User: The target is a four-helix bundle protein from candidate phyla bacteria, possibly one domain of a longer chain. Its site is mostly helical, and the binder is an 81-residue minibinder.

Target: MRIKTFQDIYTWKKGYKLTLKIYEATKNFPKSEAFGLKSQLRRAAVSCISNIAEGFKRLGAKDSLHFYNYSQASLEEIKCQAMPARDLNYFDQPNWEAIEQLADEAGKTLHGWIKSQKYL

Starting binder: MSELEKLKIEFFSSAASYLEKLDDLDEAGDSDDNEKELKKVKKKEKKHKKYLNEMFEEIEEKEGEPGFEEKLAKILRKVLQ

A model of the two together, with the target as the first chain:
């Protein structure tokens, strides 16, 4: 990562960009998915960035890591639920490719952030 | 906790809050009151996105220069007003 002092902003930004893309890409999902894949993807995405922010608020490294692990779980849920949405053709190809790329970037960044926090 | 750290956390929490509000309004459907509130929330989202991009550019260009942290705090104060 290029920015040592403000890696928290960078980590959160990657999750936020993914979340905005999920909101954009799910906007036109069928009404039958309003409380299905659409809701589940959006909720998992917001949960990811909410848990990152919660980890930043905590004073102890052990408490912070707990929330970062929840963020990783939310990110995996996004990946798992995006696949049926792709296979059912709810995402067009550009949207699917953007989500896949943003999810990979967020995952790598969060993983690196978690590693940097384990030795505090 | 420094003022800058508090401002960052408030910015991150505010972003999560308006995304949850967008989802609630999308579920509630279209009404005159919902359209008004949706407009407010989308304006806030656009503002946060703009200032997030400004923060990232400032960090890439000016980290380590005198006054850098105060410049970031000013950006964050502006978005949180």
């Amino acid at each position: 990562m290029r920015i040592k002092t403000f890696q928290d902003i960078y980590t959160w930004k990657k999750g936020y960009k993914l979340t905005l893309k999920i909101y954009e890409a799910t906007k036109n999902f069928p009404k039958s998915e309003a409380f299905g894949l659409k809701s589940q993807l959006r909720r998992a995405a917001v949960s990811c960035i909410s848990n990152i922010a919660e980890g930043f608020k905590r004073l102890g490294a052990k408490d912070s890591l707990h929330f970062y692990n929840y963020s990783q779980a939310s990110l995996e849920e996004i990946k798992c639920q995006a696949m049926p949405a792709r296979d059912l053709n709810y995402f067009d190809q550009p949207n699917w490719e953007a989500i896949e790329q943003l999810a990979d970037e967020a995952g790598k960044t969060l993983h690196g952030w978690i590693k940097s926090q384990k030795y505090l | 906790m420094s003022e800058l750290e508090k401002l960052k956390i408030e910015f991150f929490s505010s972003a999560a809050s308006y995304l949850e509000k967008l989802d609630d309004l999308d579920e509630a459907g279209d009404s005159d009151d919902n359209e008004k509130e949706l407009k407010k929330v989308k304006k806030k989202e656009k503002k946060h996105k703009k200032y997030l991009n400004e923060m990232f550019e400032e960090i890439e260009e000016k980290e380590g220069e005198p006054g850098f942290e105060e410049k970031l705090a000013k950006i964050l104060r502006k978005v949180l007003q």

How do they meet?

Expert: The binder's first two helices lie against a hydrophobic stretch that includes target Ile9, Trp12, Tyr16 and Tyr23, with target Phe6 at one end and Arg42 at the other. Every structure and outcome here is computed, and none is measured.

User: Taking the start as the working design, is binding increased, decreased or unchanged by p.Lys8Ile with p.Ala15Leu?

Expert: Decreased, in the prediction. Binder Lys8 pairs with target Asp8 and packs against Ile9, while binder Ala15 sits against target Trp12 and Tyr16. The mutant has no reliable placement, and either replacement could be responsible.

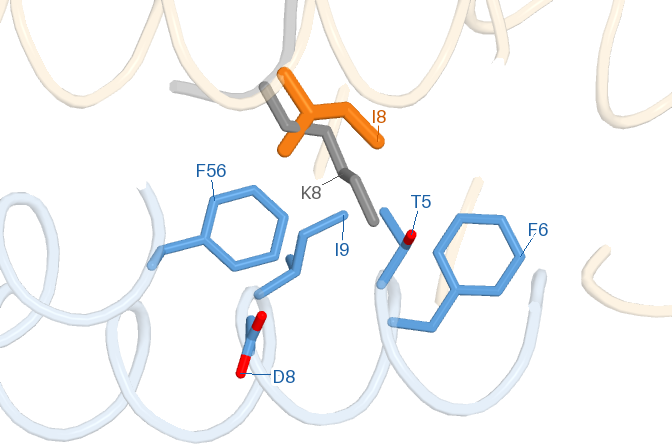
Binder p.Lys8Ile near target Asp8 and Ile9, with the old side chain gray, the new one orange and target residues blue. These views use one predicted model apiece and draw its polar contacts as dashes; the discussion ignores those that don't recur across predictions.

User: Does p.Lys49Tyr improve recognition of the target?

Expert: No, predicted recognition is about the same. On binder helix 2, lysine grazes target Tyr16 and Leu20. Tyrosine packs against both, but the extra contact brings no clear benefit.

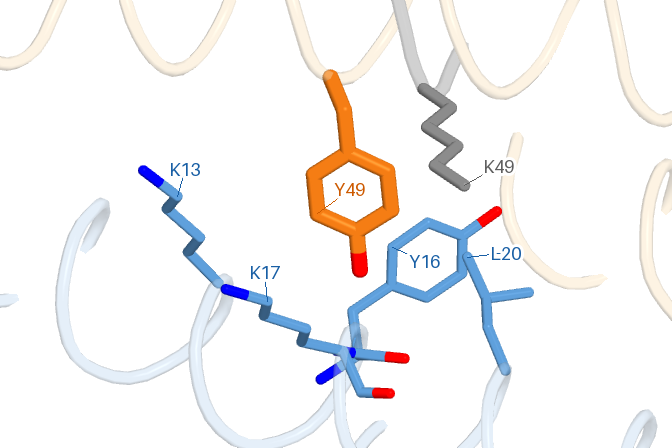
Binder p.Lys49Tyr near target Tyr16 and Leu20.

User: Does p.Asp26Glu with p.Lys42Glu enhance binding?

Expert: Yes, it enhances predicted binding and becomes the working design. Binder Asp26 has no stable contact, whereas the longer glutamate forms salt bridges with target Lys38 and Arg42. Replacing binder Lys42 removes a positive charge near target Lys27, and binder Glu27 gains a bridge to target Arg43. Both replacements plausibly suit this basic surface, though their shares are unresolved.

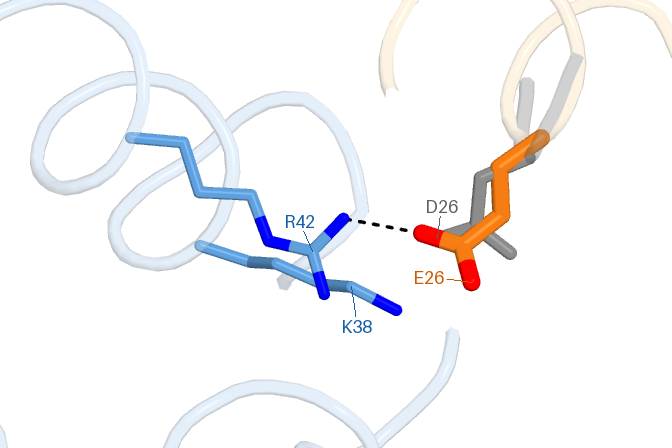
Binder p.Asp26Glu near target Lys38 and Arg42.

User: Does the mutant with p.Phe12Ile and p.Phe56Lys gain or lose affinity?

Expert: It loses much of its predicted affinity. Binder Phe12 covers target Ile9, Trp12 and Phe56, and the binder's own Phe56 covers target Ile9, Tyr10 and Lys13. No dependable arrangement emerges, perhaps because two large hydrophobic rings disappear together.

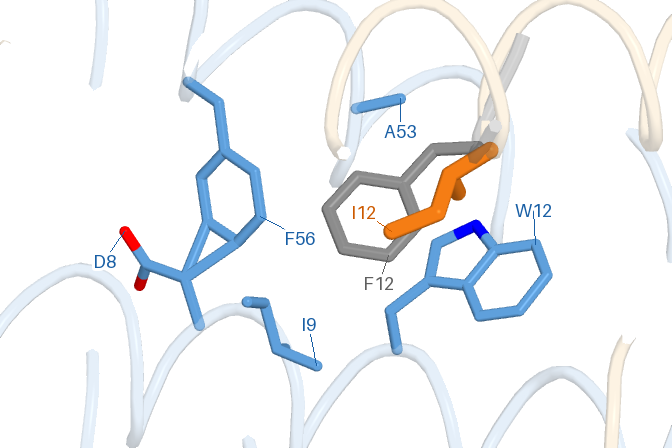
Binder p.Phe12Ile near target Ile9, Trp12 and Phe56.

User: How does p.Phe56Leu with p.Glu63Thr fare against the working design?

Expert: Far worse in the model, with no trustworthy docking. Leucine may underfill the space binder Phe56 occupies, while threonine shortens the binder loop residue that rests on target Phe6. Either could matter.

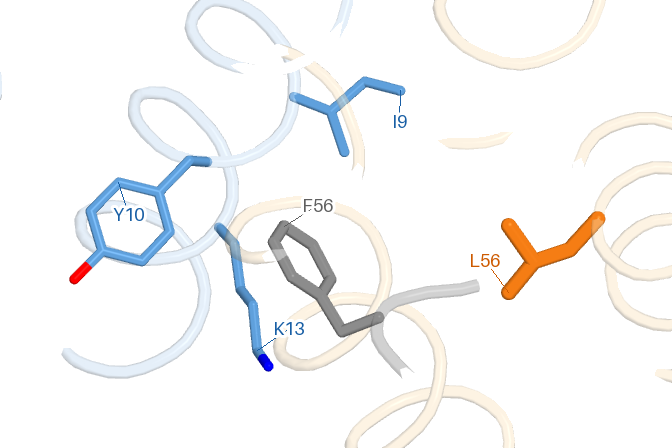
Binder p.Phe56Leu, overlaid on the earlier pose, near target Ile9, Tyr10 and Lys13.

User: Classify the effect of p.Lys8Ala on binding.

Expert: Predicted binding is greatly decreased, and the binder's position becomes uncertain. Alanine cannot pair with target Asp8 and is probably too short to replace lysine's packing against target Ile9.

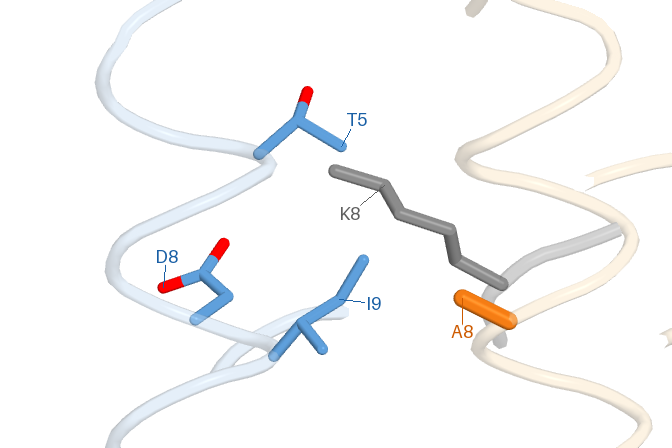
Binder p.Lys8Ala near target Asp8 and Ile9.

User: Does p.Lys8Leu confer improved recognition?

Expert: No, modelled recognition is essentially unaffected. Leucine gives up the bridge to target Asp8 but still packs against Ile9. Set beside alanine, this suggests that nonpolar contact can suffice here without charge. The working design keeps lysine.

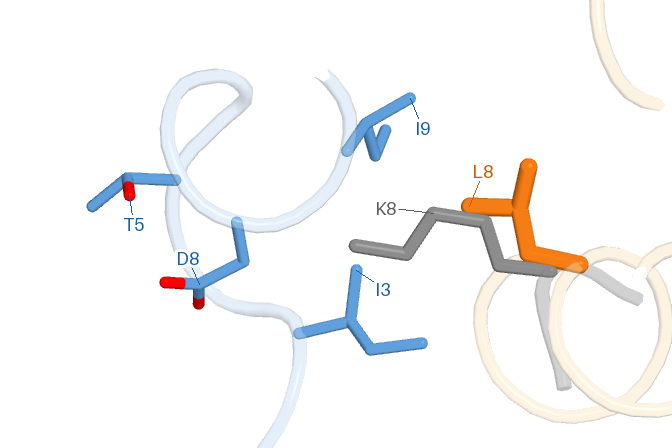
Binder p.Lys8Leu near target Asp8 and Ile9.

User: Is binding enhanced by p.Leu19Gln with p.Leu72Ile?

Expert: No, predicted binding is sharply reduced, with no convincing fit. Binder Leu19 lies against target Tyr16 and Tyr23, with a backbone hydrogen bond to the latter. Binder Leu72, on helix 3, only brushes target Ile9. Polar glutamine may suit those rings poorly, but its effect is not isolated.

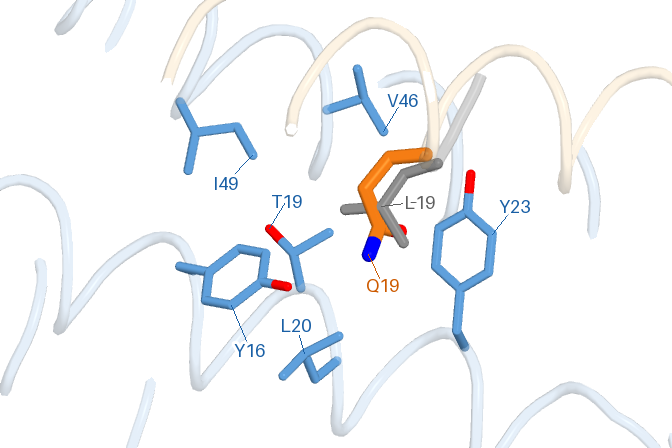
Binder p.Leu19Gln, overlaid on the earlier pose, near target Tyr16 and Tyr23.

User: Tell me whether p.Glu26Gln gains or loses affinity.

Expert: It is predicted to lose a great deal, and no reliable complex appears. Glutamine has glutamate's length but cannot form its salt bridges with target Lys38 and Arg42, so negative charge probably matters as well as reach.

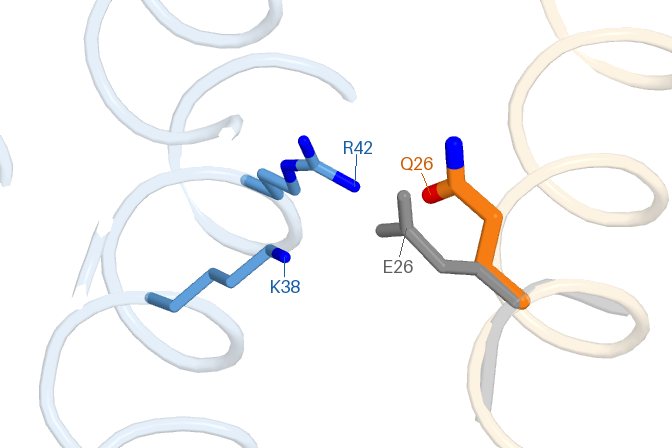
Binder p.Glu26Gln, overlaid on the earlier pose, near target Lys38 and Arg42.

User: How does p.Lys8Ile with p.Leu52Ala compare with the working design?

Expert: It fares far worse in the prediction, without a settled placement. Binder Lys8's bridge to target Asp8 goes, and binder Leu52, which packs against target Trp12 and Tyr16, shrinks. Alanine may leave a gap, though isoleucine could also contribute.

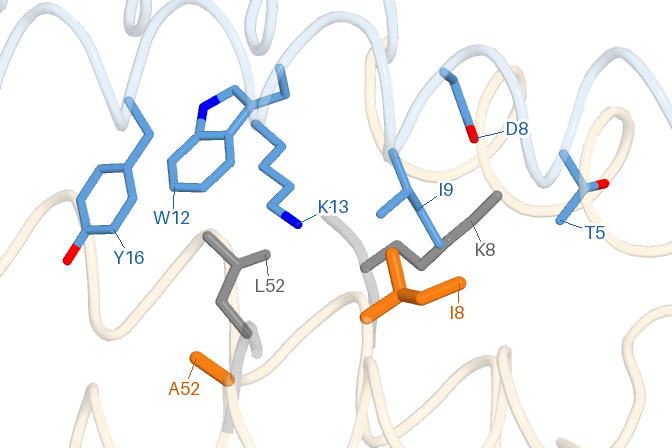
Binder p.Lys8Ile and p.Leu52Ala, overlaid on the earlier pose, near target Asp8, Ile9, Trp12 and Tyr16.

User: How would you classify the effect of p.Lys49Ser with p.Leu52Tyr?

Expert: Computed binding is decreased. At binder position 49, serine loses lysine's contact with target Leu20. At binder position 52, tyrosine keeps target Tyr16 but trades Trp12 for Lys13. Either loss of hydrophobic packing might explain the decline.

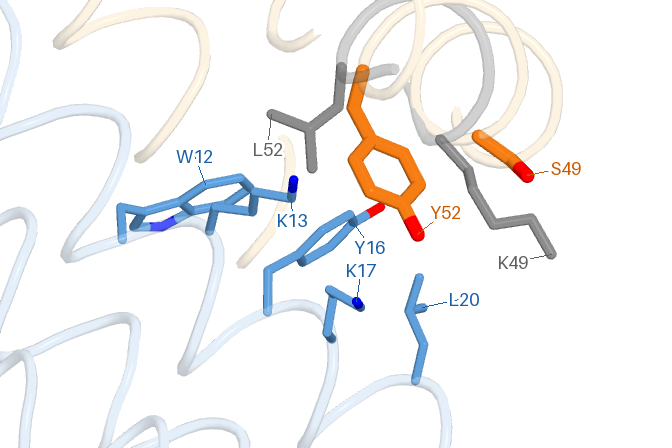
Binder p.Leu52Tyr and p.Lys49Ser near target Trp12, Lys13, Tyr16 and Leu20.

User: Does recognition improve with p.Leu19Val and p.Glu26Arg?

Expert: No, predicted recognition worsens, and the docking is uncertain. Valine has less reach toward target Tyr16 and Tyr23, while arginine puts a positive charge where glutamate pairs with target Lys38 and Arg42. Both are plausible costs.

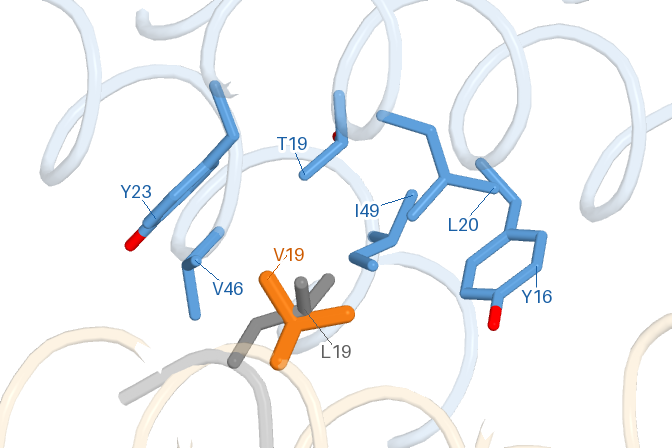
Binder p.Leu19Val near target Tyr16 and Tyr23.

User: Does p.Asp23Ser enhance binding?

Expert: Yes, predicted binding improves, making this the working design. Aspartate packs against target Tyr23 and Arg42 and forms a salt bridge with the latter, whereas serine only skims them and Arg43. Elsewhere, binder Ile59 gains packing on target Phe6 and binder Glu20 loses it on target Val46. These contacts do not readily explain the gain.

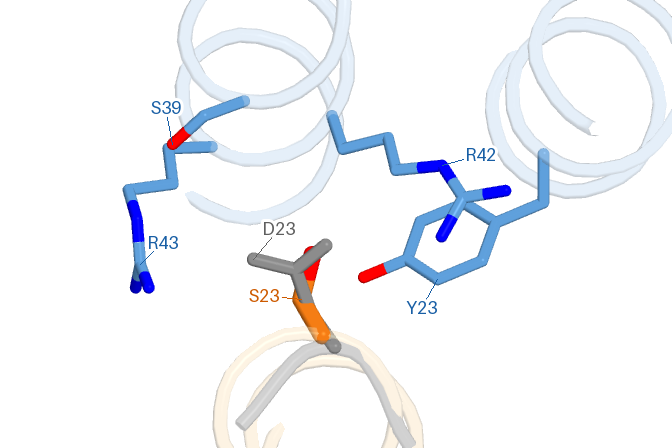
Binder p.Asp23Ser near target Tyr23, Arg42 and Arg43.

User: Does p.Glu20Asp gain or lose affinity?

Expert: Neither; predicted affinity is about unchanged. Glutamate lightly touches target Tyr23, Arg43 and Val46. Aspartate bridges to Arg43 and packs against Val46, yet offers no clear advantage, so glutamate stays.

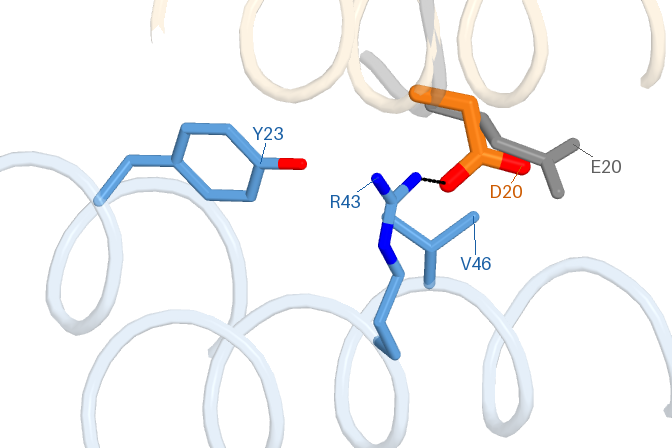
Binder p.Glu20Asp near target Tyr23, Arg43 and Val46.

User: How does p.Glu20Asp fare together with p.Met55Arg?

Expert: Far worse than the working design, by prediction. Binder Asp20 makes the same contacts as it does alone, which implicates binder Arg55. Neither methionine nor arginine steadily touches the target, so the effect may be indirect. Binder Phe56 loses packing on target Ile9 and Tyr10, and binder Glu45 loses its hydrogen bond to target Tyr16.

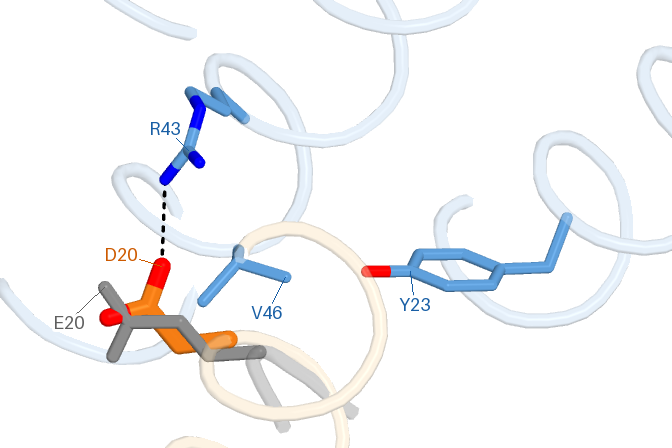
Binder p.Glu20Asp near target Tyr23, Arg43 and Val46.

User: Is binding increased, decreased or unchanged by p.Lys8Arg?

Expert: Decreased, as modelled. Arginine keeps the bridge to target Asp8 and the packing on Ile9, and adds packing against target Phe6 and Asp8. The contacts leave the decline unexplained.

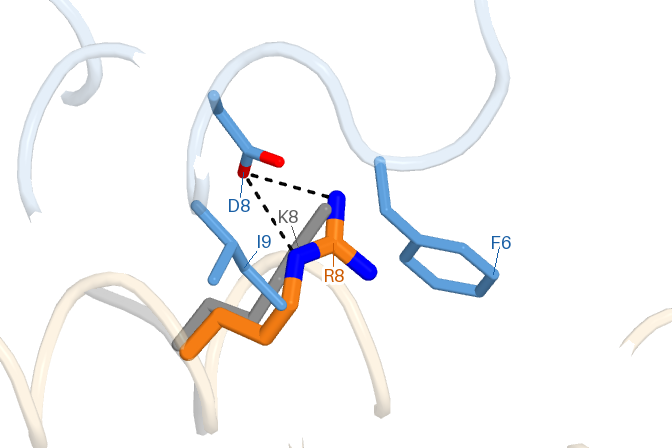
Binder p.Lys8Arg near target Phe6, Asp8 and Ile9.

User: Does p.Phe12Tyr with p.Glu20Asp improve recognition?

Expert: Yes, predicted recognition improves, and both enter the working design. Binder Tyr12 retains the ring's contacts with target Ile9, Trp12 and Phe56 and adds Ala53, while binder Asp20 packs against target Val46. Since aspartate alone changes little, tyrosine probably drives the gain, perhaps by covering more surface.

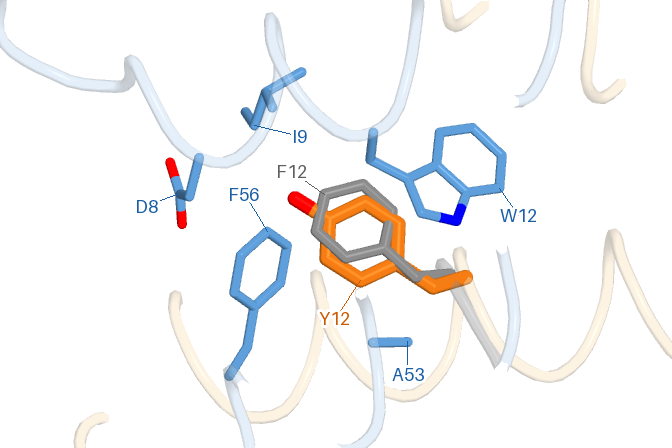
Binder p.Phe12Tyr near target Ile9, Trp12, Ala53 and Phe56.

User: Does p.Glu45Ile with p.Leu52Phe enhance binding?

Expert: Yes, it enhances computed binding and becomes the working design. Binder Ile45 only grazes target Tyr16, giving up glutamate's hydrogen bond. Binder Phe52 keeps leucine's contacts with target Trp12, Lys13 and Tyr16 and also reaches Ile9. Broader hydrophobic packing may help, but neither replacement is tested alone.

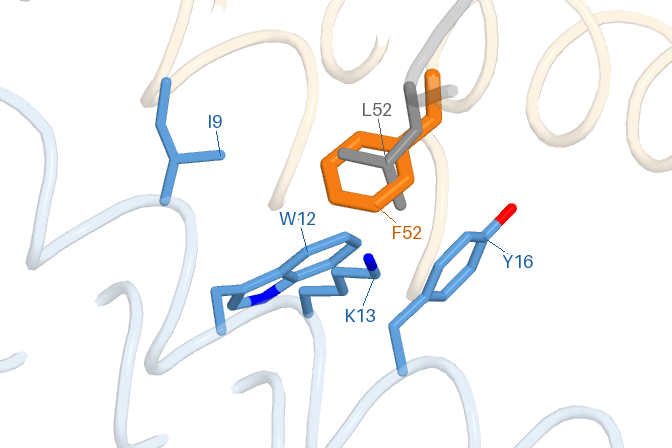
Binder p.Leu52Phe near target Ile9, Trp12, Lys13 and Tyr16.

User: Is affinity gained or lost with p.Tyr12Asp and p.Glu63Ile?

Expert: Much is lost in the prediction, and no credible placement remains. Aspartate puts a small charged group where binder Tyr12 covers target Trp12, Ala53 and Phe56. Isoleucine cannot make binder Glu63's side-chain interactions beside target Thr5 and Phe6. Either could be costly.

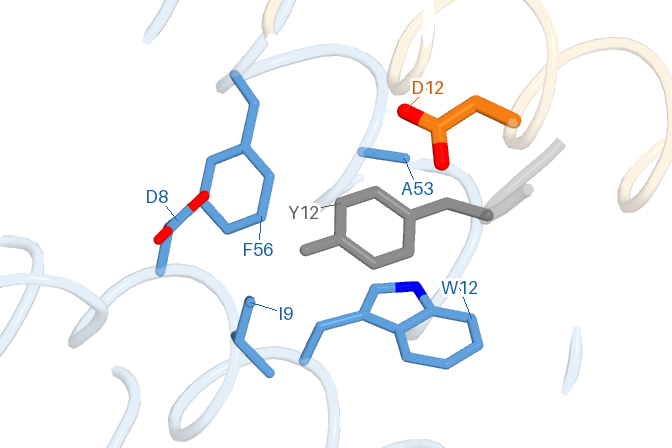
Binder p.Tyr12Asp, overlaid on the earlier pose, near target Trp12, Ala53 and Phe56.

User: Which design is best overall?

Expert: The one carrying p.Phe12Tyr, p.Glu20Asp, p.Asp23Ser, p.Asp26Glu, p.Lys42Glu, p.Glu45Ile and p.Leu52Phe. Its predicted binding is far better than the start's, and its interface is modelled with confidence.

Final binder: MSELEKLKIEFYSSAASYLDKLSDLEEAGDSDDNEKELKKVEKKIKKHKKYFNEMFEEIEEKEGEPGFEEKLAKILRKVLQ

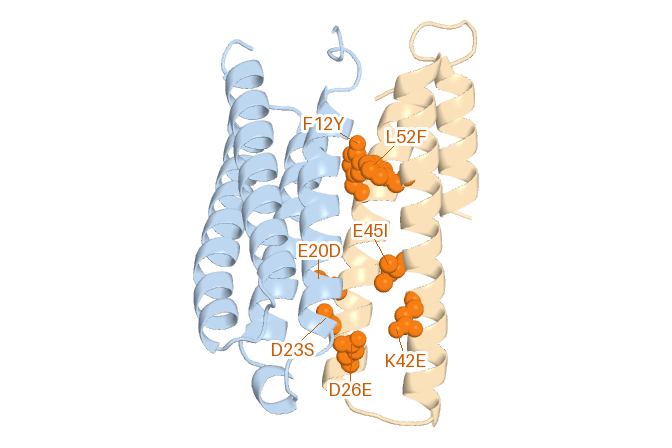
The final complex, with the target pale blue, the binder pale orange and side chains differing from the start as orange spheres.

User: What does this target want from a binder?

Expert: The predictions favor aromatic rings at binder positions 12, 52 and 56, covering the target surface around Ile9, Tyr10, Trp12 and Tyr16. They retain binder Leu19 against target Tyr23 and binder Glu63 beside target Thr5 and Phe6. Much of this evidence comes from paired replacements. At binder position 8, lysine or leucine serves against target Ile9.

On the basic patch, they favor binder Glu26 reaching target Lys38 and Arg42, with binder Asp20, Asp24 and Glu27 around target Arg43. Binder position 23 nevertheless does better with serine than aspartate.

They disfavor alanine or arginine at binder position 8, losing the negative charge at 26, arginine at 55, and mutants that shrink or add charge to the central hydrophobic side chains. Extra contacts alone do not ensure better predicted binding.